Swapping residues in a nanobody against a putative pterin-4-alpha-carbinolamine dehydratase

The target, a putative pterin-4-alpha-carbinolamine dehydratase from the Parcubacteria group: MRKAEIVYTVAMAKHCIPCEISAASMLAKEISFRLPALPGWRAENNHHLIKDFKFSDFKSALEFVNKVGSLAEEEGHHPDIELAWGKVTIKLFTHSISGLSENDFLMAEFIEALANKN

The starting nanobody, numbered sequentially like the target: QVQLVESGGGLVQAGGSLRLSCAASRRTSIFLTMAWFRQAPGKEREFVAKISFTGRTITYGDSVKGRFTISRDNAEYLVYLQMDSLKPEDTAVYYCAAADNVVKSTAAEDFDYWGQGTQVTVSS

Predicted complex (target, then binder):
């Protein structure tokens, strides 16, 4: 299967990879370079990515949370999620390095793709 | 309602290749599970392949393993089925299917959205 993906995948998606506890977190310059590709996301203290997602009601927000949860389980990288009526706050960071890793940016991209459903 | 639209079907010689595409009728639809099924005349619908939202998890039906490849392009809202080493037994109407949840089974009943199908005919 994985070899077939290499041969035929038109757009190969990167996937989250477990971080070693000793791996270094991203530095401020790299974070600032990467953030413009994620409109509406911000980095707080170079420690976590955060974005608020708005919804018309609680049901729509809950459905989004459940899809984010399924994505997180598949990728093995889990955000902090706050659910409120009409709003979901997503926070991403890598606990083992107390900061940001490639996984956090990749998960933010996946979450953006989920947010655009009708 | 969201409609799925298949394309790329046709007539091909045995041993040949074909690539099917599936698009949502609206480019705002992204599904957690996408799949292909097929149905030959007089037979029940048969599972062909499914792929998770990220592409990390892929499942194939036994009759197509090693010959067919499913992939998806979430940026373009597209799912593909590359069919190589085609056999006359692959002749069928191919259907794209989708679900808003993770589907762990290969059962057609667990998919909520379906396309109209595209005919693939493999001549000997």
């Amino acid at each position: 299967m994985r070899k077939a993906e290499i041969v035929y995948t038109v757009a190969m998606a990167k996937h989250c990879i477990p971080c070693e506890i000793s791996a270094a977190s991203m530095l401020a310059k790299e974070i600032s370079f990467r953030l413009p590709a994620l409109p509406g996301w911000r980095a707080e203290n170079n420690h976590h990515l955060i974005k608020d997602f708005k919804f018309s009601d609680f049901k729509s927000a809950l459905e989004f949370v459940n899809k984010v949860g399924s994505l997180a389980e598949e990728e093995g990288h889990h955000p902090d999620i706050e659910l409120a009526w009409g709003k979901v706050t997503i926070k991403l960071f890598t606990h083992s390095i107390s900061g940001l890793s490639e996984n956090d940016f990749l998960m933010a991209e996946f979450i953006e793709a989920l947010a655009n459903k009708n | 309602q969201v409609q799925l639209v298949e394309s790329g079907g046709g007539l091909v010689q045995a041993g040949g290749s074909l690539r099917l595409s599936c698009a949502a009728s609206r480019r705002t639809s992204i599904f957690l599970t996408m799949a292909w099924f097929r149905q030959a005349p007089g037979k029940e619908r048969e599972f062909v392949a499914k792929i998770s939202f990220t592409g990390r998890t892929i499942t194939y039906g036994d009759s197509v393993k090693g010959r067919f490849t499913i992939s998806r392009d979430n940026a373009e809202y597209l799912v593909y089925l590359q069919m190589d080493s085609l056999k006359p037994e692959d002749t069928a109407v191919y259907y794209c299917a989708a679900a808003d949840n993770v589907v762990k089974s290969t059962a057609a009943e667990d998919f909520d959205y379906w396309g109209q199908g595209t005919q693939v005919t493999v001549s000997s």

Every structure and outcome here is a computed prediction, not a laboratory measurement.

What happens when the nanobody takes L32Y+R56K? It scores below the starting design, which remains the running best. In CDR1, L32 lay against the target's K67. In CDR2, R56 rested on the target's H15, E74 and E75, hydrogen-bonded to the C16 and E74 backbones, and formed a salt bridge with E75. The variant cannot be placed reliably, so neither swap can be singled out.

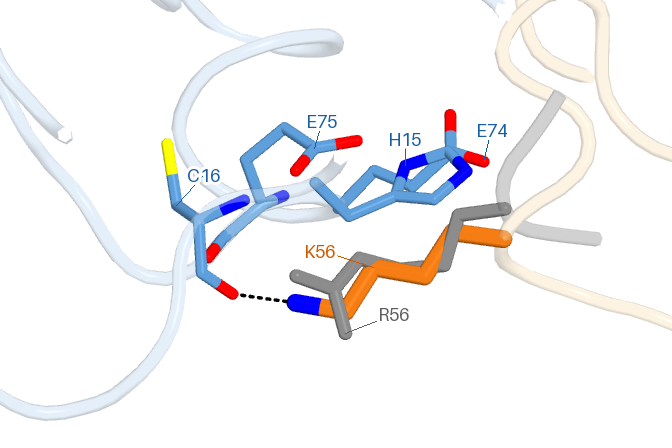
R56K beside the target's H15, C16, E74 and E75, with the old side chain gray, the new one orange and target residues blue. Dashes in these pictures mark polar contacts in a single prediction; the text goes by what most predictions agree on, which may be fewer bonds.

How does S52L fare in CDR2? It scores far below the running best. The small S52 hydrogen-bonded to the target's E74, and with leucine there the model finds no trustworthy arrangement. A bulky, greasy side chain probably fits poorly so close to that carboxylate.

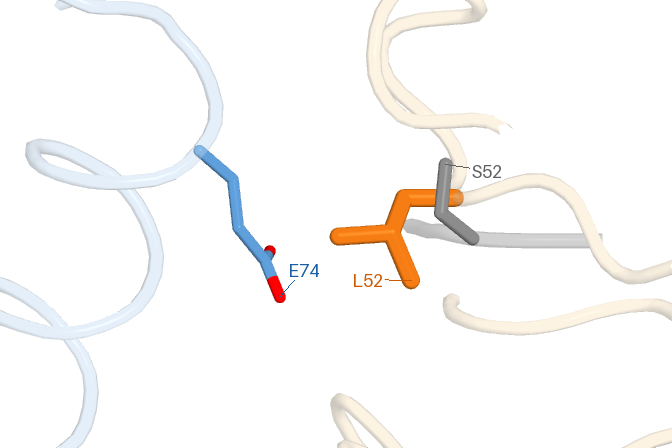
S52L next to the target's E74.

What about T54I, two positions along? The predicted loss is large. T54 hydrogen-bonded to the target's H15, E74 and E75 and leaned on E75 and F110, whereas the variant's placement is uncertain. Isoleucine is branched like threonine but larger and without a hydroxyl, which suggests that this acidic spot favors a compact hydrogen-bond donor.

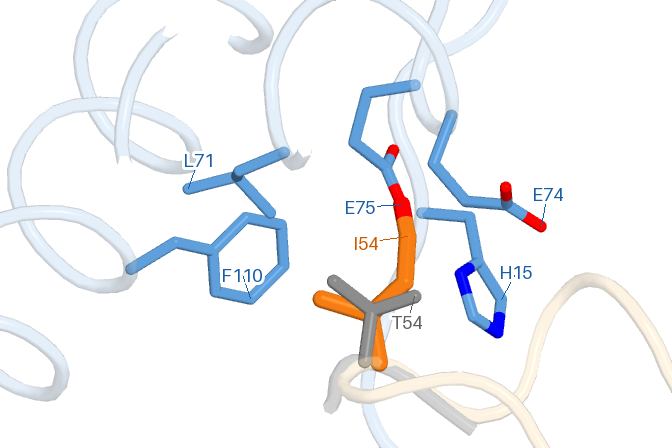
T54I among the target's H15, L71, E74, E75 and F110.

What does G55P do in the same loop? It scores level with the running best and is not kept. Glycine and proline both just graze the target's H15. The nanobody repositions, bringing its V102 against the target's S70 and E74 with a backbone hydrogen bond to S70, but this yields no net benefit.

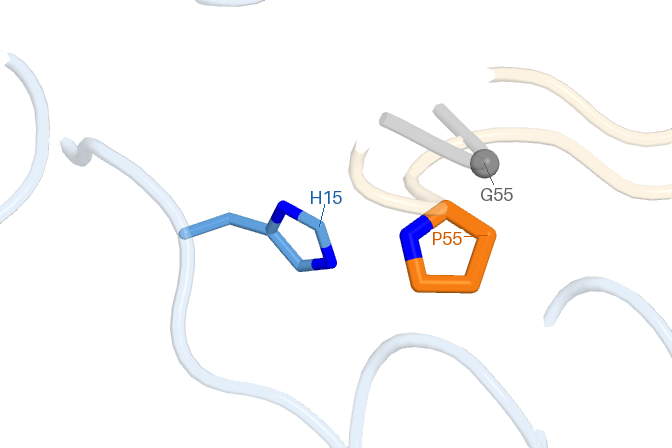
G55P near the target's H15.

How does R26H in CDR1 compare? There is no clear predicted change, and it is set aside. Although the nanobody sits somewhat differently, neither residue makes lasting contact with the target, which probably explains the indifference.

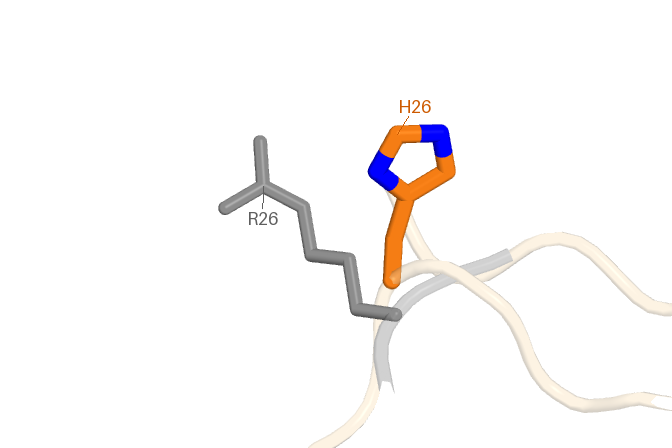
R26H, with the old binder laid onto the new pose and no target residue near enough to draw.

What comes of R56Q+V102P? The pair brings a predicted loss. Glutamine lacks the charge R56 offered the target's E75, and proline constrains the CDR3 backbone where V102 only brushed the target's S70. Either could matter, but the modelled complex is too uncertain to tell.

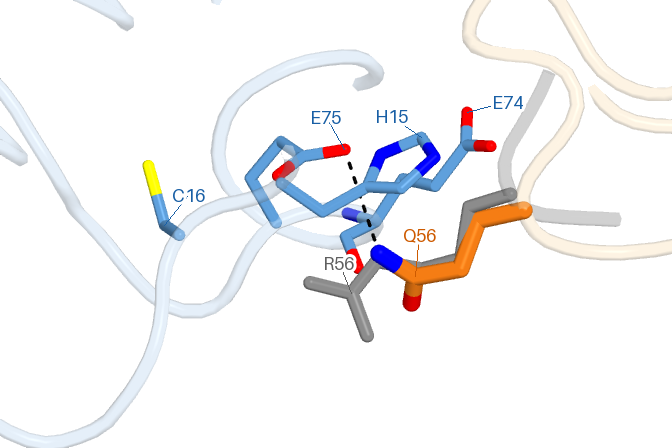
R56Q beside the target's H15, C16, E74 and E75.

And I30T+V102L? This scores above the running best and replaces it. In CDR1, I30 only skimmed the target's K67, A113 and K117, while T30 makes a backbone hydrogen bond to K67. The longer L102 settles against the target's S70. As the nanobody adjusts, its T57 adds a backbone hydrogen bond to the target's E74. Both new residues seem better seated, though their shares of the gain cannot be separated.

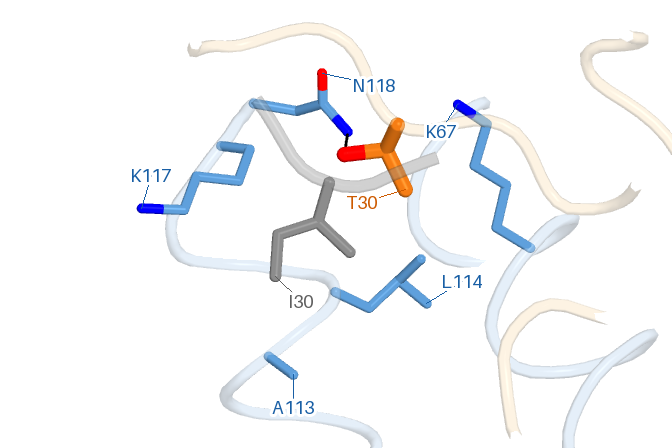
I30T with the target's K67, A113, L114, K117 and N118.

Where does R27K+R56G land? It scores below the running best and is dropped. Position 27 in CDR1 stays peripheral, grazing the target's K117 and now N118 too. G56 keeps only faint contact with the target's H15 and E74, giving up the C16 hydrogen bond and the E75 salt bridge, and the nanobody shifts. Removing that long side chain is the likelier cause, though it is not tested alone.

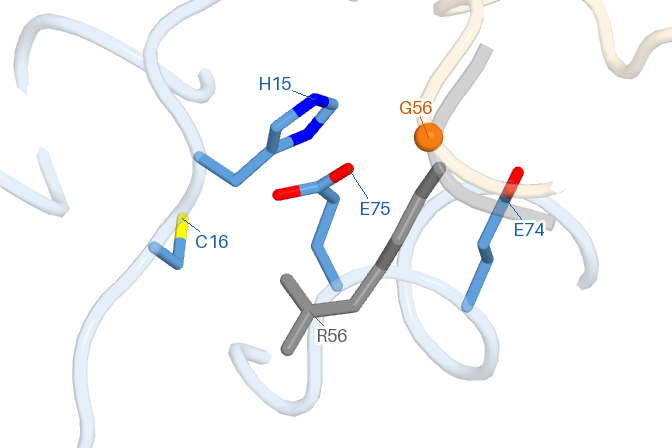
R56G near the target's H15, C16, E74 and E75.

What does N101L do in CDR3? It gives a predicted gain and is carried forward. N101 had no persistent partner, but leucine lies across the target's N66, K67 and S70. This helical patch is polar, yet carbon stretches such as the lysine stem can plausibly support a nonpolar side chain. In the adjusted complex, the nanobody's L32 reaches the target's L114, and L102 gains a backbone hydrogen bond to S70.

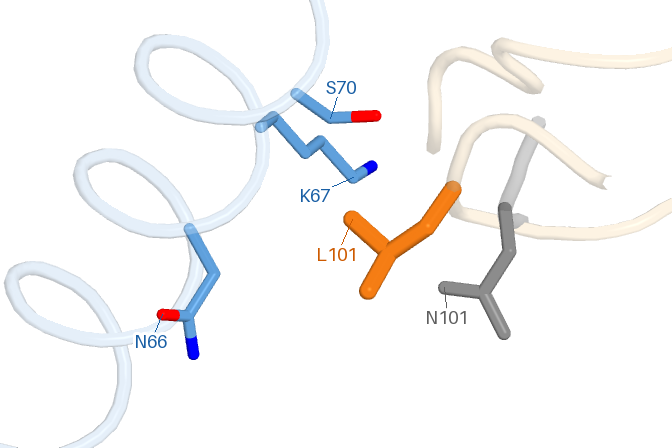
N101L alongside the target's N66, K67 and S70.

How does R26A+R56K turn out? The two designs score about alike, so the running best stays. Position 26 again has no stable contact. K56 still rests on the target's H15 and E74 and bonds to the E74 backbone, but loses arginine's links to C16 and E75. The salt bridge appears dispensable here.

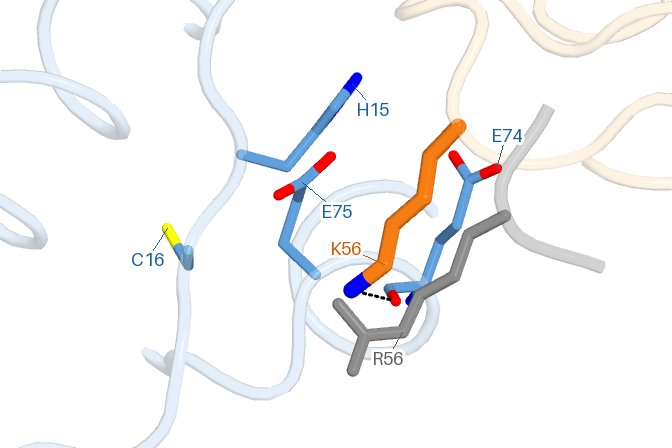
R56K with the target's H15, C16, E74 and E75.

What happens with L32Y by itself? It scores above the running best and is kept. Leucine touched the target's K67, S70 and L114. Tyrosine spans S70, L71, E74 and L114 and hydrogen-bonds to E74, so its ring and hydroxyl seem to suit a site that is part greasy, part acidic. The nanobody's T54 also gains a hydrogen bond to E74, while T30 loses touch with L114. This swap was part of the first round's losing pair, so its partner or the surrounding sequence probably mattered there.

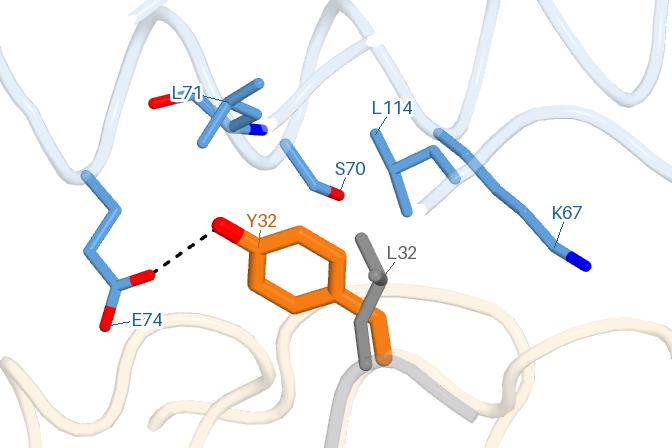
L32Y among the target's K67, S70, L71, E74 and L114.

And R56K by itself? The result is a near tie, and arginine stays. Lysine keeps contact with the target's H15 and E74 and bonds to the E74 backbone, while the C16 and E75 interactions disappear. A long side chain covering this spot may be enough.

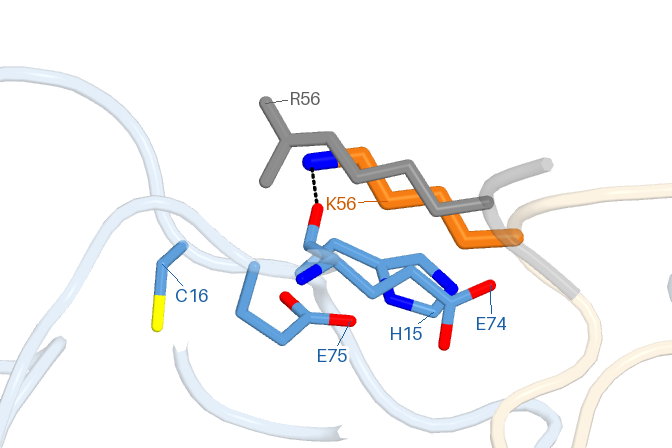
R56K against the target's H15, C16, E74 and E75.

What follows from S52G+K104R? A predicted gain makes this the running best. G52 gives up serine's hydrogen bond to the target's E74, but the nanobody's F53 and T54 now bond to E74 through their backbones, and T54 rests against it. Glycine may let the loop close around the glutamate, which would fit with leucine faring so poorly here. In CDR3, K104 had no regular partner, whereas R104 forms a salt bridge with the target's E73. Either swap or both could be responsible.

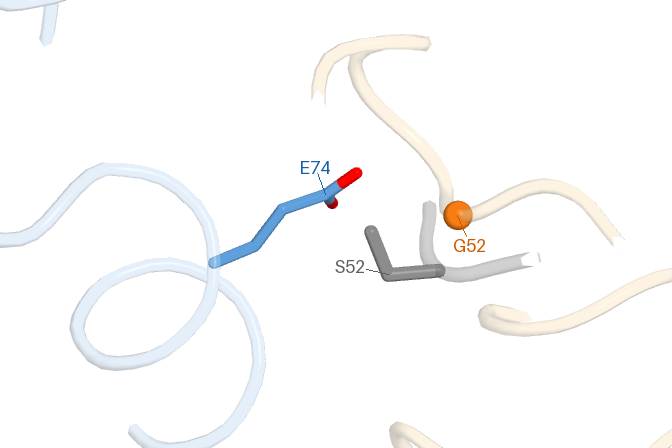
S52G next to the target's E74.

How does R56K+T57L compare? It scores on a par with the running best and is not adopted. K56 retains arginine's contacts apart from the salt bridge to the target's E75. L57 loses threonine's side-chain hydrogen bond to the target's E74 but keeps the backbone bond and close contact. The nanobody's G55 adds a backbone bond to E74 and its Y77 meets the target's K117, perhaps offsetting the losses.

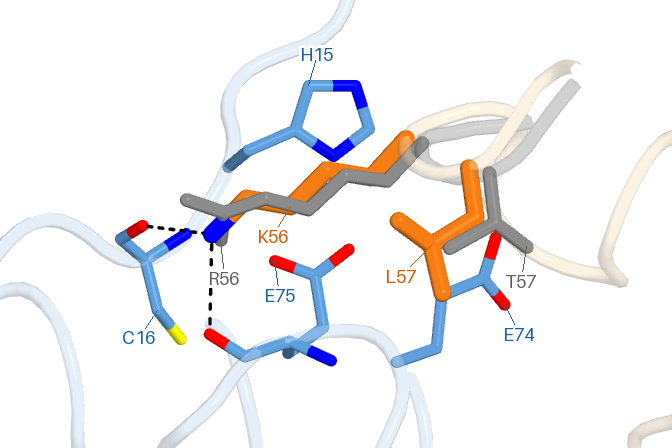
R56K+T57L beside the target's H15, C16, E74 and E75.

What does R56K alone do in this background? The prediction is essentially unchanged, so R56 remains. Lysine reproduces the contacts with the target's H15, C16, E74 and E75 except for the salt bridge, and the nanobody's D100 gains a backbone hydrogen bond to the target's K67. Again, the ion pair seems optional.

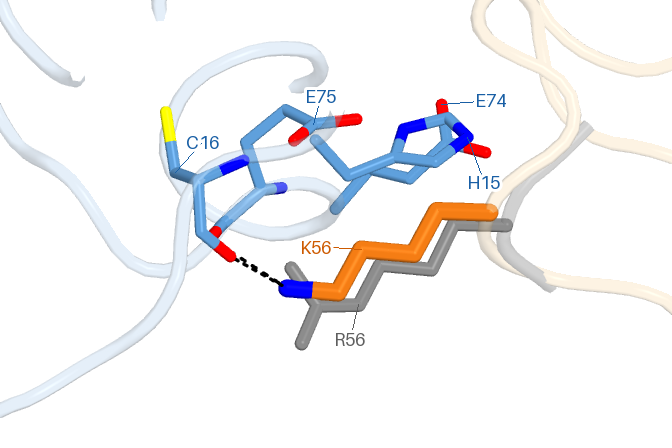
R56K near the target's H15, C16, E74 and E75.

The best design overall carries I30T+L32Y+S52G+N101L+V102L+K104R. It scores far above the start and its interface is modelled with confidence, though whether it really binds is unknown.

Its sequence: QVQLVESGGGLVQAGGSLRLSCAASRRTSTFYTMAWFRQAPGKEREFVAKIGFTGRTITYGDSVKGRFTISRDNAEYLVYLQMDSLKPEDTAVYYCAAADLLVRSTAAEDFDYWGQGTQVTVSS

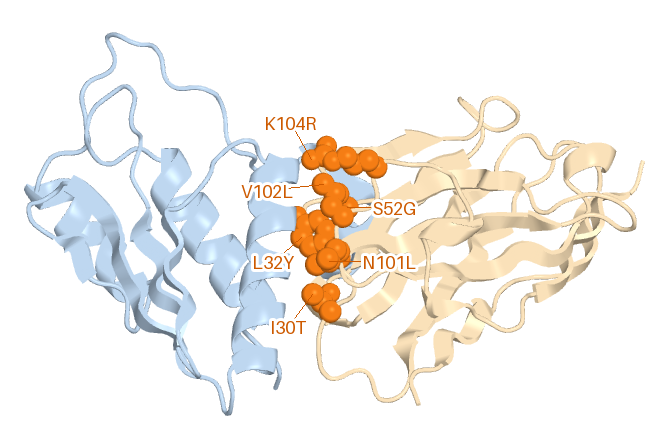
The whole final complex, with the target pale blue, the binder pale orange and side chains that differ from the start as orange spheres.

So what does this target want from a binder? The predictions favor surrounding the target's E74 with hydrogen bonds, from the nanobody's Y32, the T54 and T57 side chains, and the CDR2 backbone. They favor a tiny residue at nanobody position 52, a compact hydroxyl-bearing one at 54, and a long one at 56, where arginine and lysine do about equally well in the later designs.

Around that polar center, the modelled interface relies on nonpolar cover. The nanobody's Y32 lies over the target's L71 and L114, F53 over A113 and L114, L101 over N66 and K67, and L102 over S70, E73 and E74. T30 bonds to the target's K67 and R104 pairs with its E73, though each arrived with another swap, as did G52 and L102.

The predictions argue most strongly against leucine at nanobody position 52 and isoleucine at 54. Glycine or glutamine at 56 and proline at 102 are suspect, but appear only in losing pairs. The swaps tried at 26 and 55 make little predicted difference.